Client: A tyrosine sits on a strand amid the site on my target, bacterial ribosomal protein bS16. What does a nanobody need to bind around it?

The target: MPVKMRLKRLGTKKRPCYRIVVADVRSPRDGQVVEEVGLYQPLTDPATIEINEEAAIKHIMNGVMPTQTVKGLLKKKGILAKIHELKSKKK

The starting nanobody: EVQLVESGGGLVQAGESLRLSCAASGSISSYATMGWYRQPPGKQREGVAAIIDAEHITYAESVKGRFAISKANAKNTVYLQMNSLRPEDTAVYYCKVFQSSGDYWGQGTQVTVSS

A model of the two together, with the target as the first chain:
């Protein structure tokens, strides 16, 4: 099943933020997810990016593709660099 | 490098509307988060609205239903339509672009709402 790592709107009216999730590409944007791996709060100052690094790395190493928006968040947190290093060492 | 220029601020009466614009120069990802923050007098800067695309729009609870954010990718421009303005909306409004290359801020535009 093709899965992606993408943003999912958090369903609360009081906390305007997104979950970072792994979900089947065919799932509705507000539908079921495989796993929640983080949180992005764009309205805090500074913006809040919280990512479960171990979970994110696991999924990406298993072939899950992040959307461009999530890729940018992973890059800002240094997670893409760590994944690159891990892939290089695994060879 | 990204530079941001806000426009559209001013003095209005309570209940009136304003539309802010923020034109960005330089390389902006179509997946960047663009948005608006404001700093009320004597208070900390707070987030107002943010947009990635039409499916990913976020508002602070205090402005939900009154403000509308939109983005024109072809013009590298983000807009904030501010309706039903209140004195507590008085602040310097800042444009922000958040993308992997960095966080970018405008210099701000004053919005003053009198009763």
């Amino acid at each position: 099943m093709p899965v992606k790592m993408r943003l999912k709107r958090l369903g609360t009216k009081k906390r305007p933020c997104y979950r970072i999730v792994v979900a089947d590409v065919r799932s509705p944007r507000d539908g079921q997810v495989v796993e929640e791996v983080g949180l992005y709060q764009p309205l805090t100052d500074p913006a809040t990016i919280e990512i479960n690094e171990e979970a994110a790395i696991k999924h990406i190493m298993n072939g899950v593709m992040p959307t461009q928006t999530v890729k940018g968040l992973l890059k800002k947190k240094g997670i893409l660099a760590k994944i690159h290093e891990l892939k290089s060492k695994k060879k | 490098e990204v530079q941001l220029v806000e426009s559209g601020g001013g003095l209005v009466q309570a209940g009136e509307s304003l539309r802010l614009s923020c034109a960005a120069s330089g390389s902006i990802s179509s997946y960047a988060t663009m948005g608006w923050y404001r700093q009320p007098p004597g208070k900390q800067r707070e987030g107002v609205a943010a947009i990635i695309d039409a499916e990913h729009i976020t508002y602070a609870e205090s402005v939900k239903g009154r403000f509308a954010i939109s983005k024109a990718n072809a013009k590298n421009t983000v807009y904030l339509q501010m309706n039903s303005l209140r004195p507590e909306d008085t602040a310097v409004y800042y444009c922000k672009v958040f993308q992997s290359s960095g966080d970018y801020w405008g210099q701000g535009t004053q919005v003053t709402v009198s009763s």

Consultant: That is target Tyr40, and the site also includes Tyr18, the Pro42 loop and helical Lys76. Every structure and binding outcome here is computed, not measured.

Client: The first step makes I52M and T58K in CDR2. Binder Ile52 touches target Thr69, while binder Thr58 meets target Pro16, Pro42 and Leu43 and hydrogen-bonds to Tyr18. Tell me if this compromises binding.

Consultant: Yes, predicted binding is badly compromised. No reliable pose emerges; lysine may suit that largely nonpolar patch poorly, but either substitution could be responsible.

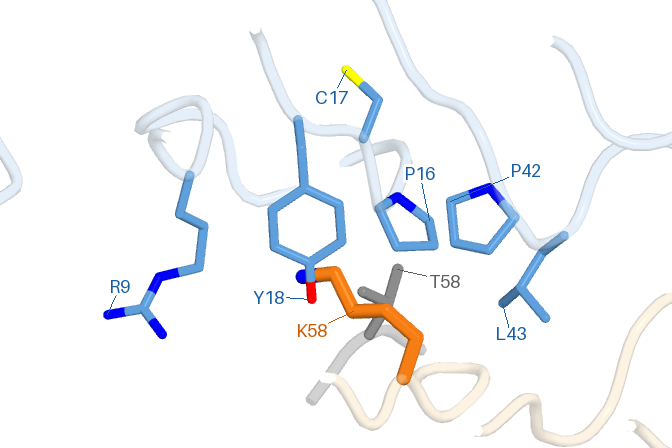
T58K near target Pro16, Tyr18 and Pro42, with the old side chain gray, the new orange and target residues blue. These views use one predicted model apiece and draw its polar contacts as dashes; the description keeps to bonds found in a majority of the models.

Client: Binder Ile57 hydrogen-bonds through its backbone to target Arg9 and Tyr18, and CDR3's Asp103 salt-bridges target Lys76. How does I57L with D103E stack up against the start?

Consultant: Far behind in predicted binding. The pose is uncertain, so contacts cannot explain it.

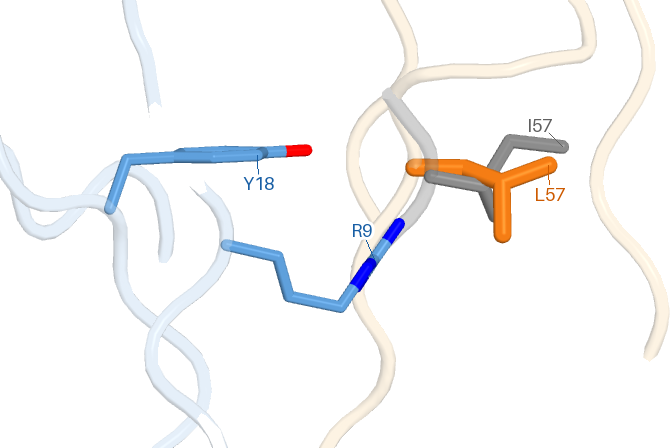
I57L, overlaid on the earlier pose, near target Arg9 and Tyr18.

Client: CDR3's Phe98 rests against target Tyr40, Ile49 and Lys76. What consequence does F98D have?

Consultant: Predicted binding becomes stronger, making this the best design so far. Aspartate salt-bridges target Lys76, which apparently outweighs the lost aromatic packing.

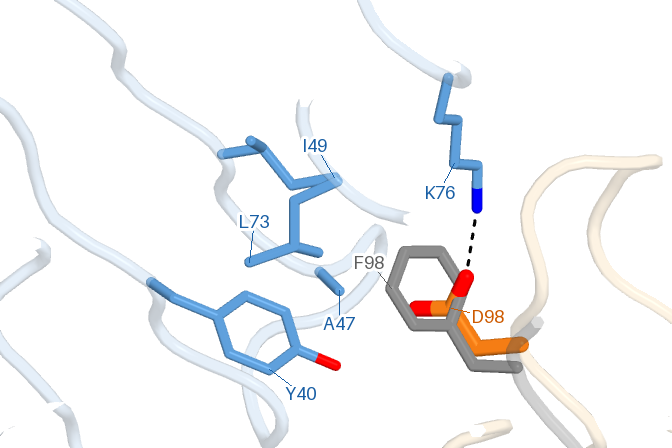
F98D near target Tyr40, Ile49 and Lys76.

Client: Is T58P with D98E an upgrade, given binder Thr58's hydrogen bond to target Tyr18 and Asp98's salt bridge?

Consultant: Yes, a predicted upgrade, and both carry forward. Binder Glu98 keeps the bridge and, probably through its extra length, hydrogen-bonds to target Tyr40. Binder Pro58 meets target Pro16 and Pro42, and binder Ile52 settles against target Tyr18, Tyr40 and Pro42, although binder Thr33 and Ile57 lose their hydrogen bonds. Neither substitution earns sole credit.

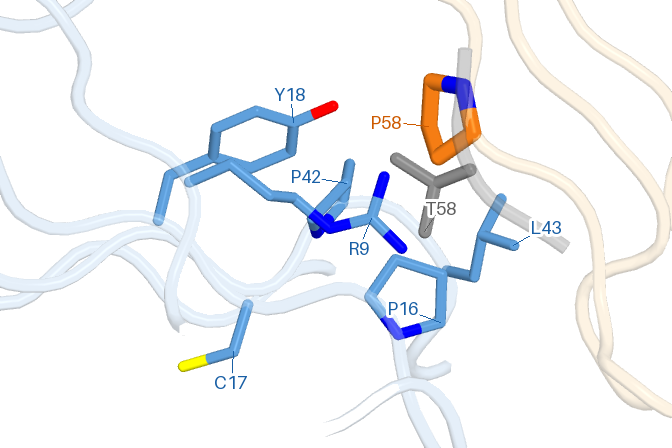
T58P near target Pro16, Tyr18 and Pro42.

Client: CDR2's Tyr59 only grazes target Pro16 and Leu43. Does Y59K compromise recognition?

Consultant: Yes, severely, in the prediction. No dependable pose results, so repulsion from nearby target Arg9 is only a guess.

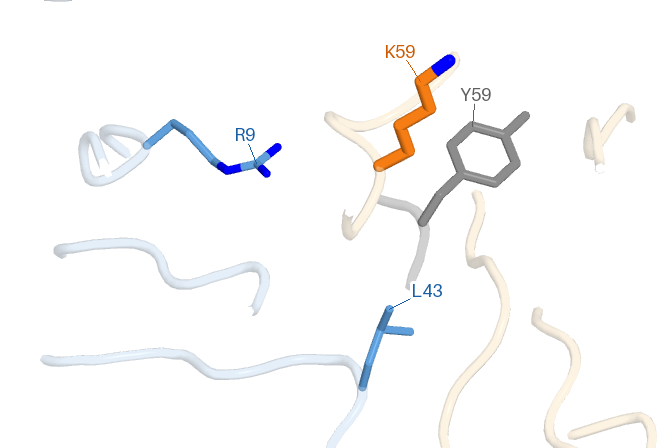
Y59K, overlaid on the earlier pose, near target Arg9 and Leu43.

Client: CDR1's Tyr31 lies against target Gln68. Briefly: Y31D and binding?

Consultant: Essentially no predicted effect, so it isn't kept. Aspartate still touches Gln68, suggesting the ring is dispensable.

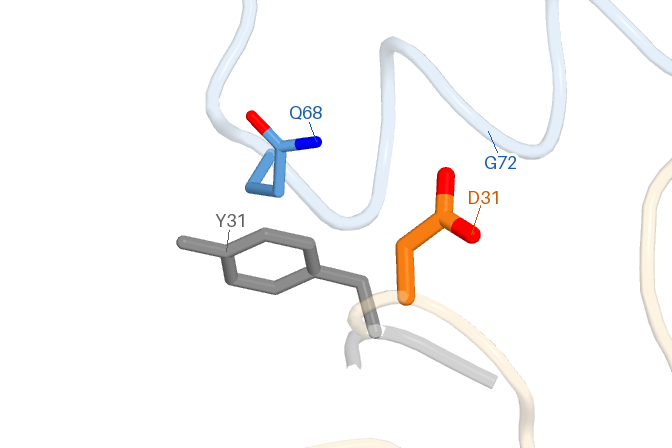
Y31D near target Gln68 and Gly72.

Client: Binder Ile52 contacts target Tyr18, Tyr40 and Pro42, and binder Asp103 pairs with target Lys76. Tell me if I52V with D103S compromises binding.

Consultant: Yes, predicted binding is compromised. Valine no longer reaches Tyr18, serine makes no lasting contact, and binder Glu98 loses its hydrogen bond. Lost packing and lost charge pairing could both matter.

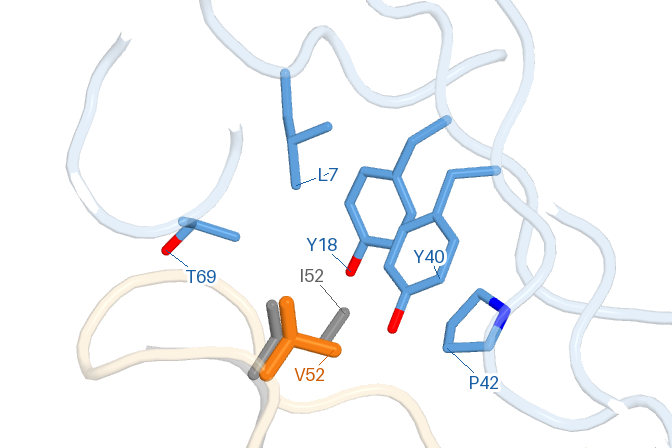
I52V near target Tyr18, Tyr40 and Pro42.

Client: How does I52L with P58I stack up? It alters that same isoleucine and the proline lying against target Pro16 and Pro42.

Consultant: Behind the best design so far, as modelled. Binder Leu52 shifts to target Tyr40 and Thr69, while binder Ile58 spreads onto target Cys17, Tyr18 and Leu43. Shape may matter more here than breadth of contact.

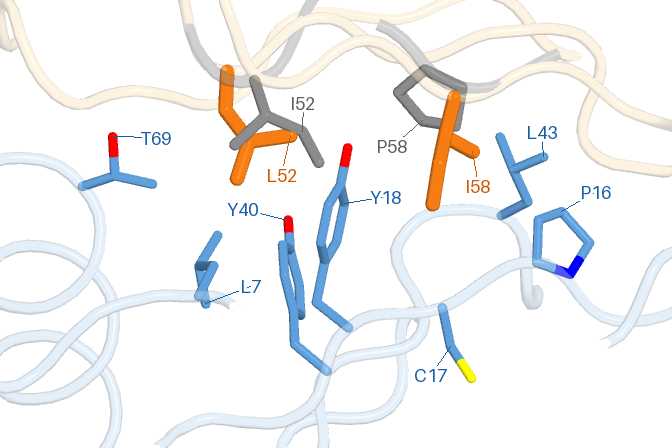
P58I and I52L near target Pro16, Tyr18, Tyr40 and Thr69.

Client: What consequence does P58A with Y59T have, replacing that proline and the binder tyrosine skimming target Pro16 and Leu43?

Consultant: Predicted binding becomes weaker. Alanine touches Pro16 and Leu43 and threonine stays marginal, but binder Ile52 loses its packing. Perhaps proline's rigidity helps position CDR2.

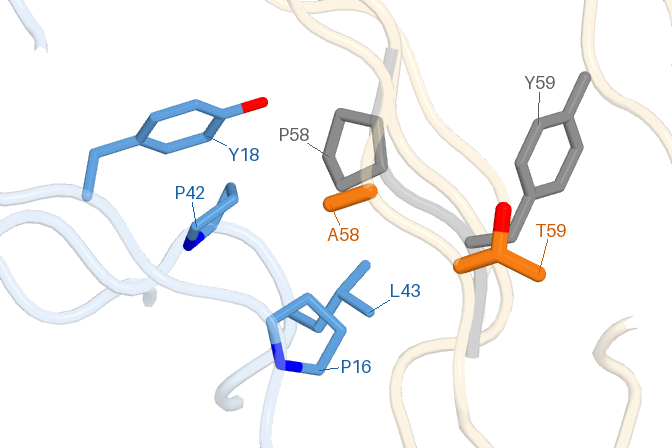
P58A and Y59T near target Pro16, Pro42 and Leu43.

Client: Binder Ile52 spans both target tyrosines and Pro42, and its neighbour Asp53 hydrogen-bonds to target Thr69. Is I52V with D53E an upgrade?

Consultant: No, a large predicted downgrade. Valine retains only Pro42, and glutamate touches target Leu7 and Thr69 without the hydrogen bond. Framework Tyr37 also loses packing against target Leu43 and Thr44, suggesting a wider disturbance.

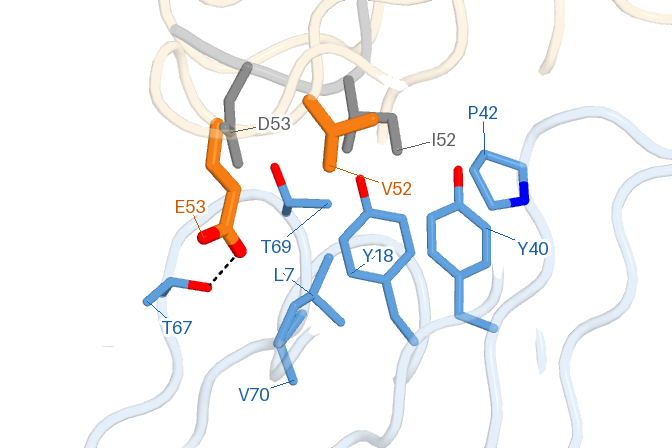
I52V and D53E near target Leu7, Pro42 and Thr69.

Client: In CDR3, Glu98 engages target Tyr40 and Lys76, and Ser100 touches target Lys75. Does E98W with S100L compromise recognition?

Consultant: Yes, predicted recognition suffers greatly. Tryptophan leans on Lys76 without the salt bridge or the Tyr40 hydrogen bond, while leucine adds target Gly72. Losing the acid is a plausible cause, though this step doesn't isolate it.

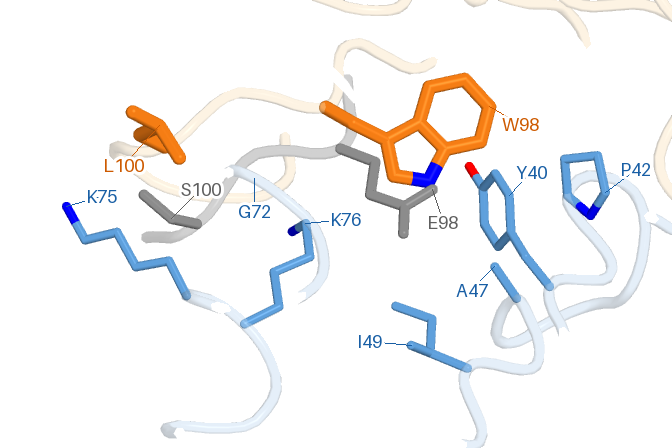
E98W and S100L near target Tyr40, Lys75 and Lys76.

Client: In CDR2, Ala50 brushes target Leu43, and His56 sits against target Leu7 and Tyr18. Briefly: A50G with H56F?

Consultant: It sharply impairs predicted binding. Both positions keep their partners, but binder Tyr37 and Ile52 lose some packing. Glycine's flexibility or the loss of histidine's polarity might unsettle the fit.

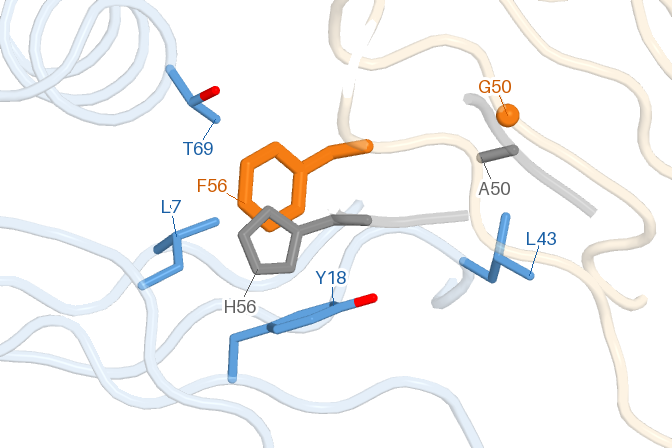
H56F and A50G near target Leu7, Tyr18 and Leu43.

Client: Tell me if P58V alone, at the contact with target Pro16 and Pro42, compromises binding.

Consultant: Yes, binding is expected to weaken. Valine keeps Pro16 and gains target Tyr18 and Leu43 but loses Pro42. Proline's compact ring and constrained backbone seem to fit better.

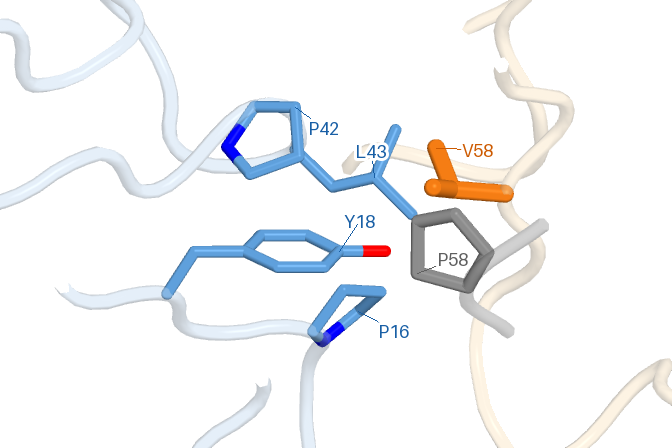
P58V near target Pro16, Tyr18, Pro42 and Leu43.

Client: How does H56R stack up, replacing the histidine against target Leu7 and Tyr18?

Consultant: Behind, by prediction. Arginine keeps both contacts and hydrogen-bonds to Leu7's backbone, but it approaches target Arg6, where repulsion probably outweighs the gain.

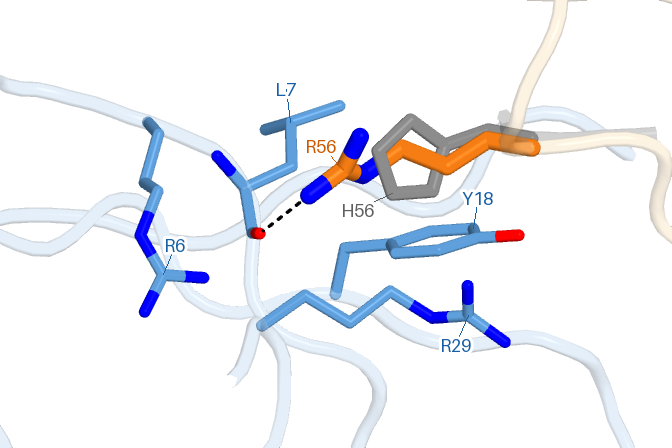
H56R near target Arg6, Leu7 and Tyr18.

Client: Binder Ser100 touches target Lys75. What consequence does S100F have?

Consultant: Predicted binding is about unchanged, so serine stays. Phenylalanine meets the same lysine, and its bulk apparently adds little.

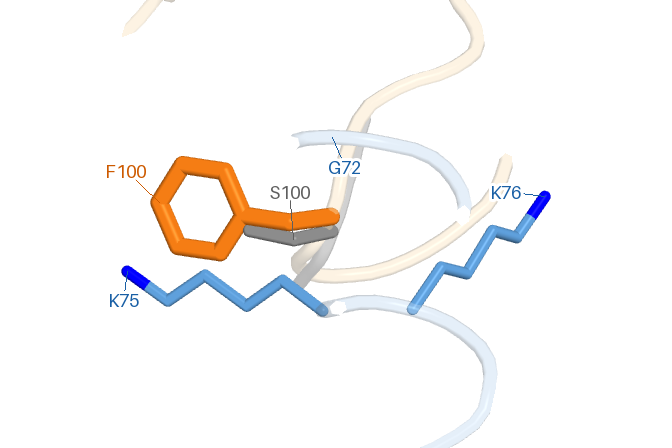
S100F near target Gly72, Lys75 and Lys76.

Client: In CDR1, Tyr31 contacts target Gln68, while Thr33 now scarcely reaches target Tyr40. Is Y31N with T33I an upgrade?

Consultant: Yes, a predicted upgrade, and both join the best design so far. Asparagine adds a hydrogen bond to Gln68's backbone, isoleucine lays a nonpolar surface against Tyr40, and binder Glu98 gains packing with target Lys76. Either substitution, or both, may contribute.

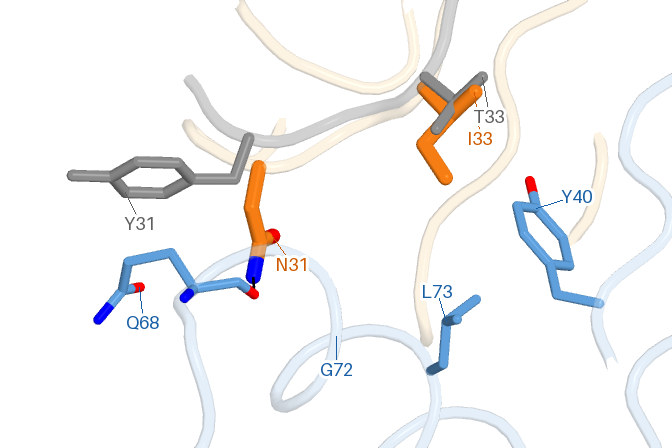
Y31N and T33I near target Tyr40 and Gln68.

Client: Does I33Q with Y59Q compromise recognition? Binder Ile33 rests on target Tyr40, and binder Tyr59 skims target Pro16 and Leu43.

Consultant: Yes, modelled recognition is compromised. Binder Gln33 trades packing for a hydrogen bond to Tyr40, and binder Gln59 stays peripheral. Nonpolar contact may serve better, though losing the binder's tyrosine could also hurt.

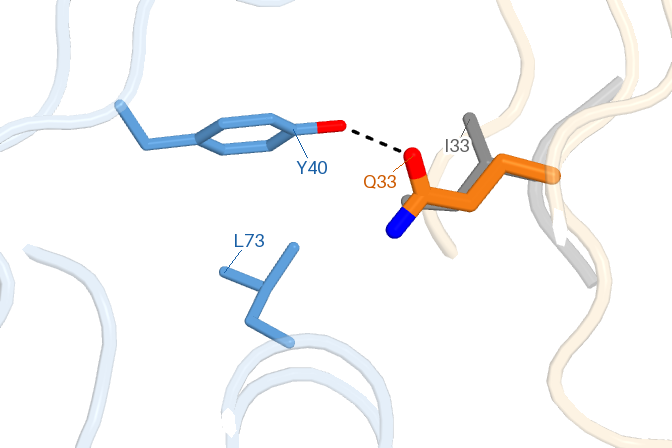
I33Q near target Tyr40 and Leu73.

Client: Binder Ala50 grazes target Leu43, and binder Pro58 meets target Pro16 and Pro42. Briefly: A50V with P58Y?

Consultant: It greatly impairs predicted binding. Valine contacts Pro42 and Leu43, and tyrosine adds target Tyr18 and Tyr40. However, binder Asn31 loses its hydrogen bond, and binder Ile33 and Tyr37 lose packing, so the added bulk may displace the nanobody.

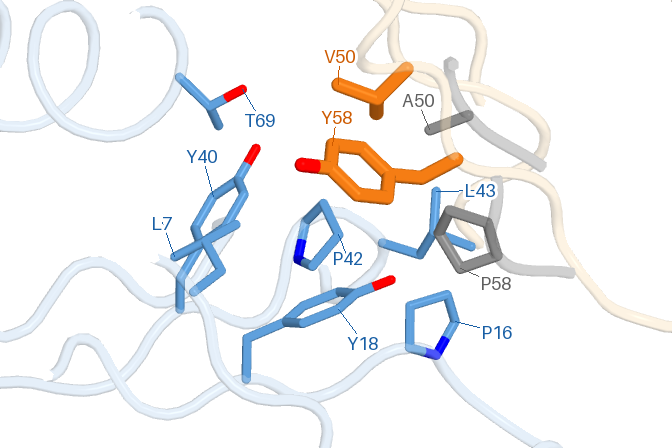
P58Y and A50V near target Tyr18, Tyr40, Pro42 and Leu43.

Client: Which design is best overall?

Consultant: The one carrying Y31N, T33I, T58P and F98E. It is predicted to bind far better than the start, with a confidently modelled interface.

Its sequence: EVQLVESGGGLVQAGESLRLSCAASGSISSNAIMGWYRQPPGKQREGVAAIIDAEHIPYAESVKGRFAISKANAKNTVYLQMNSLRPEDTAVYYCKVEQSSGDYWGQGTQVTVSS

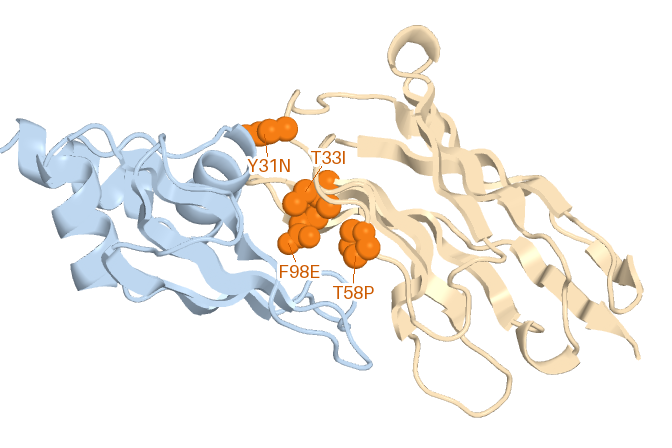
The whole final complex, with the target pale blue, the binder pale orange and side chains differing from the start as orange spheres.

Client: So what does this target want from a binder?

Consultant: The predictions favor an acid at binder position 98, where glutamate reaches both target Lys76 and Tyr40, with binder Asp103 sharing that lysine. They favor closely fitting nonpolar side chains, binder Ile33, Ile52 and Pro58, against the target's tyrosines and prolines. Around these, binder Asn31 and Asp53 hydrogen-bond to target Gln68 and Thr69, and binder His56 covers target Leu7 and Tyr18. Binder Tyr37 and Arg45 hold the target's Pro42 to Asp45 loop, and binder Glu55 pairs with target Arg29, though no step varies those three.

Binder positions 31 and 100 appear to tolerate some change. The predictions disfavor arginine at 56, lysine at 59 and valine at 58. On the less certain evidence of paired substitutions, they also disfavor replacing Ile52, removing either CDR3 acid, or adding bulk at 50 and 58.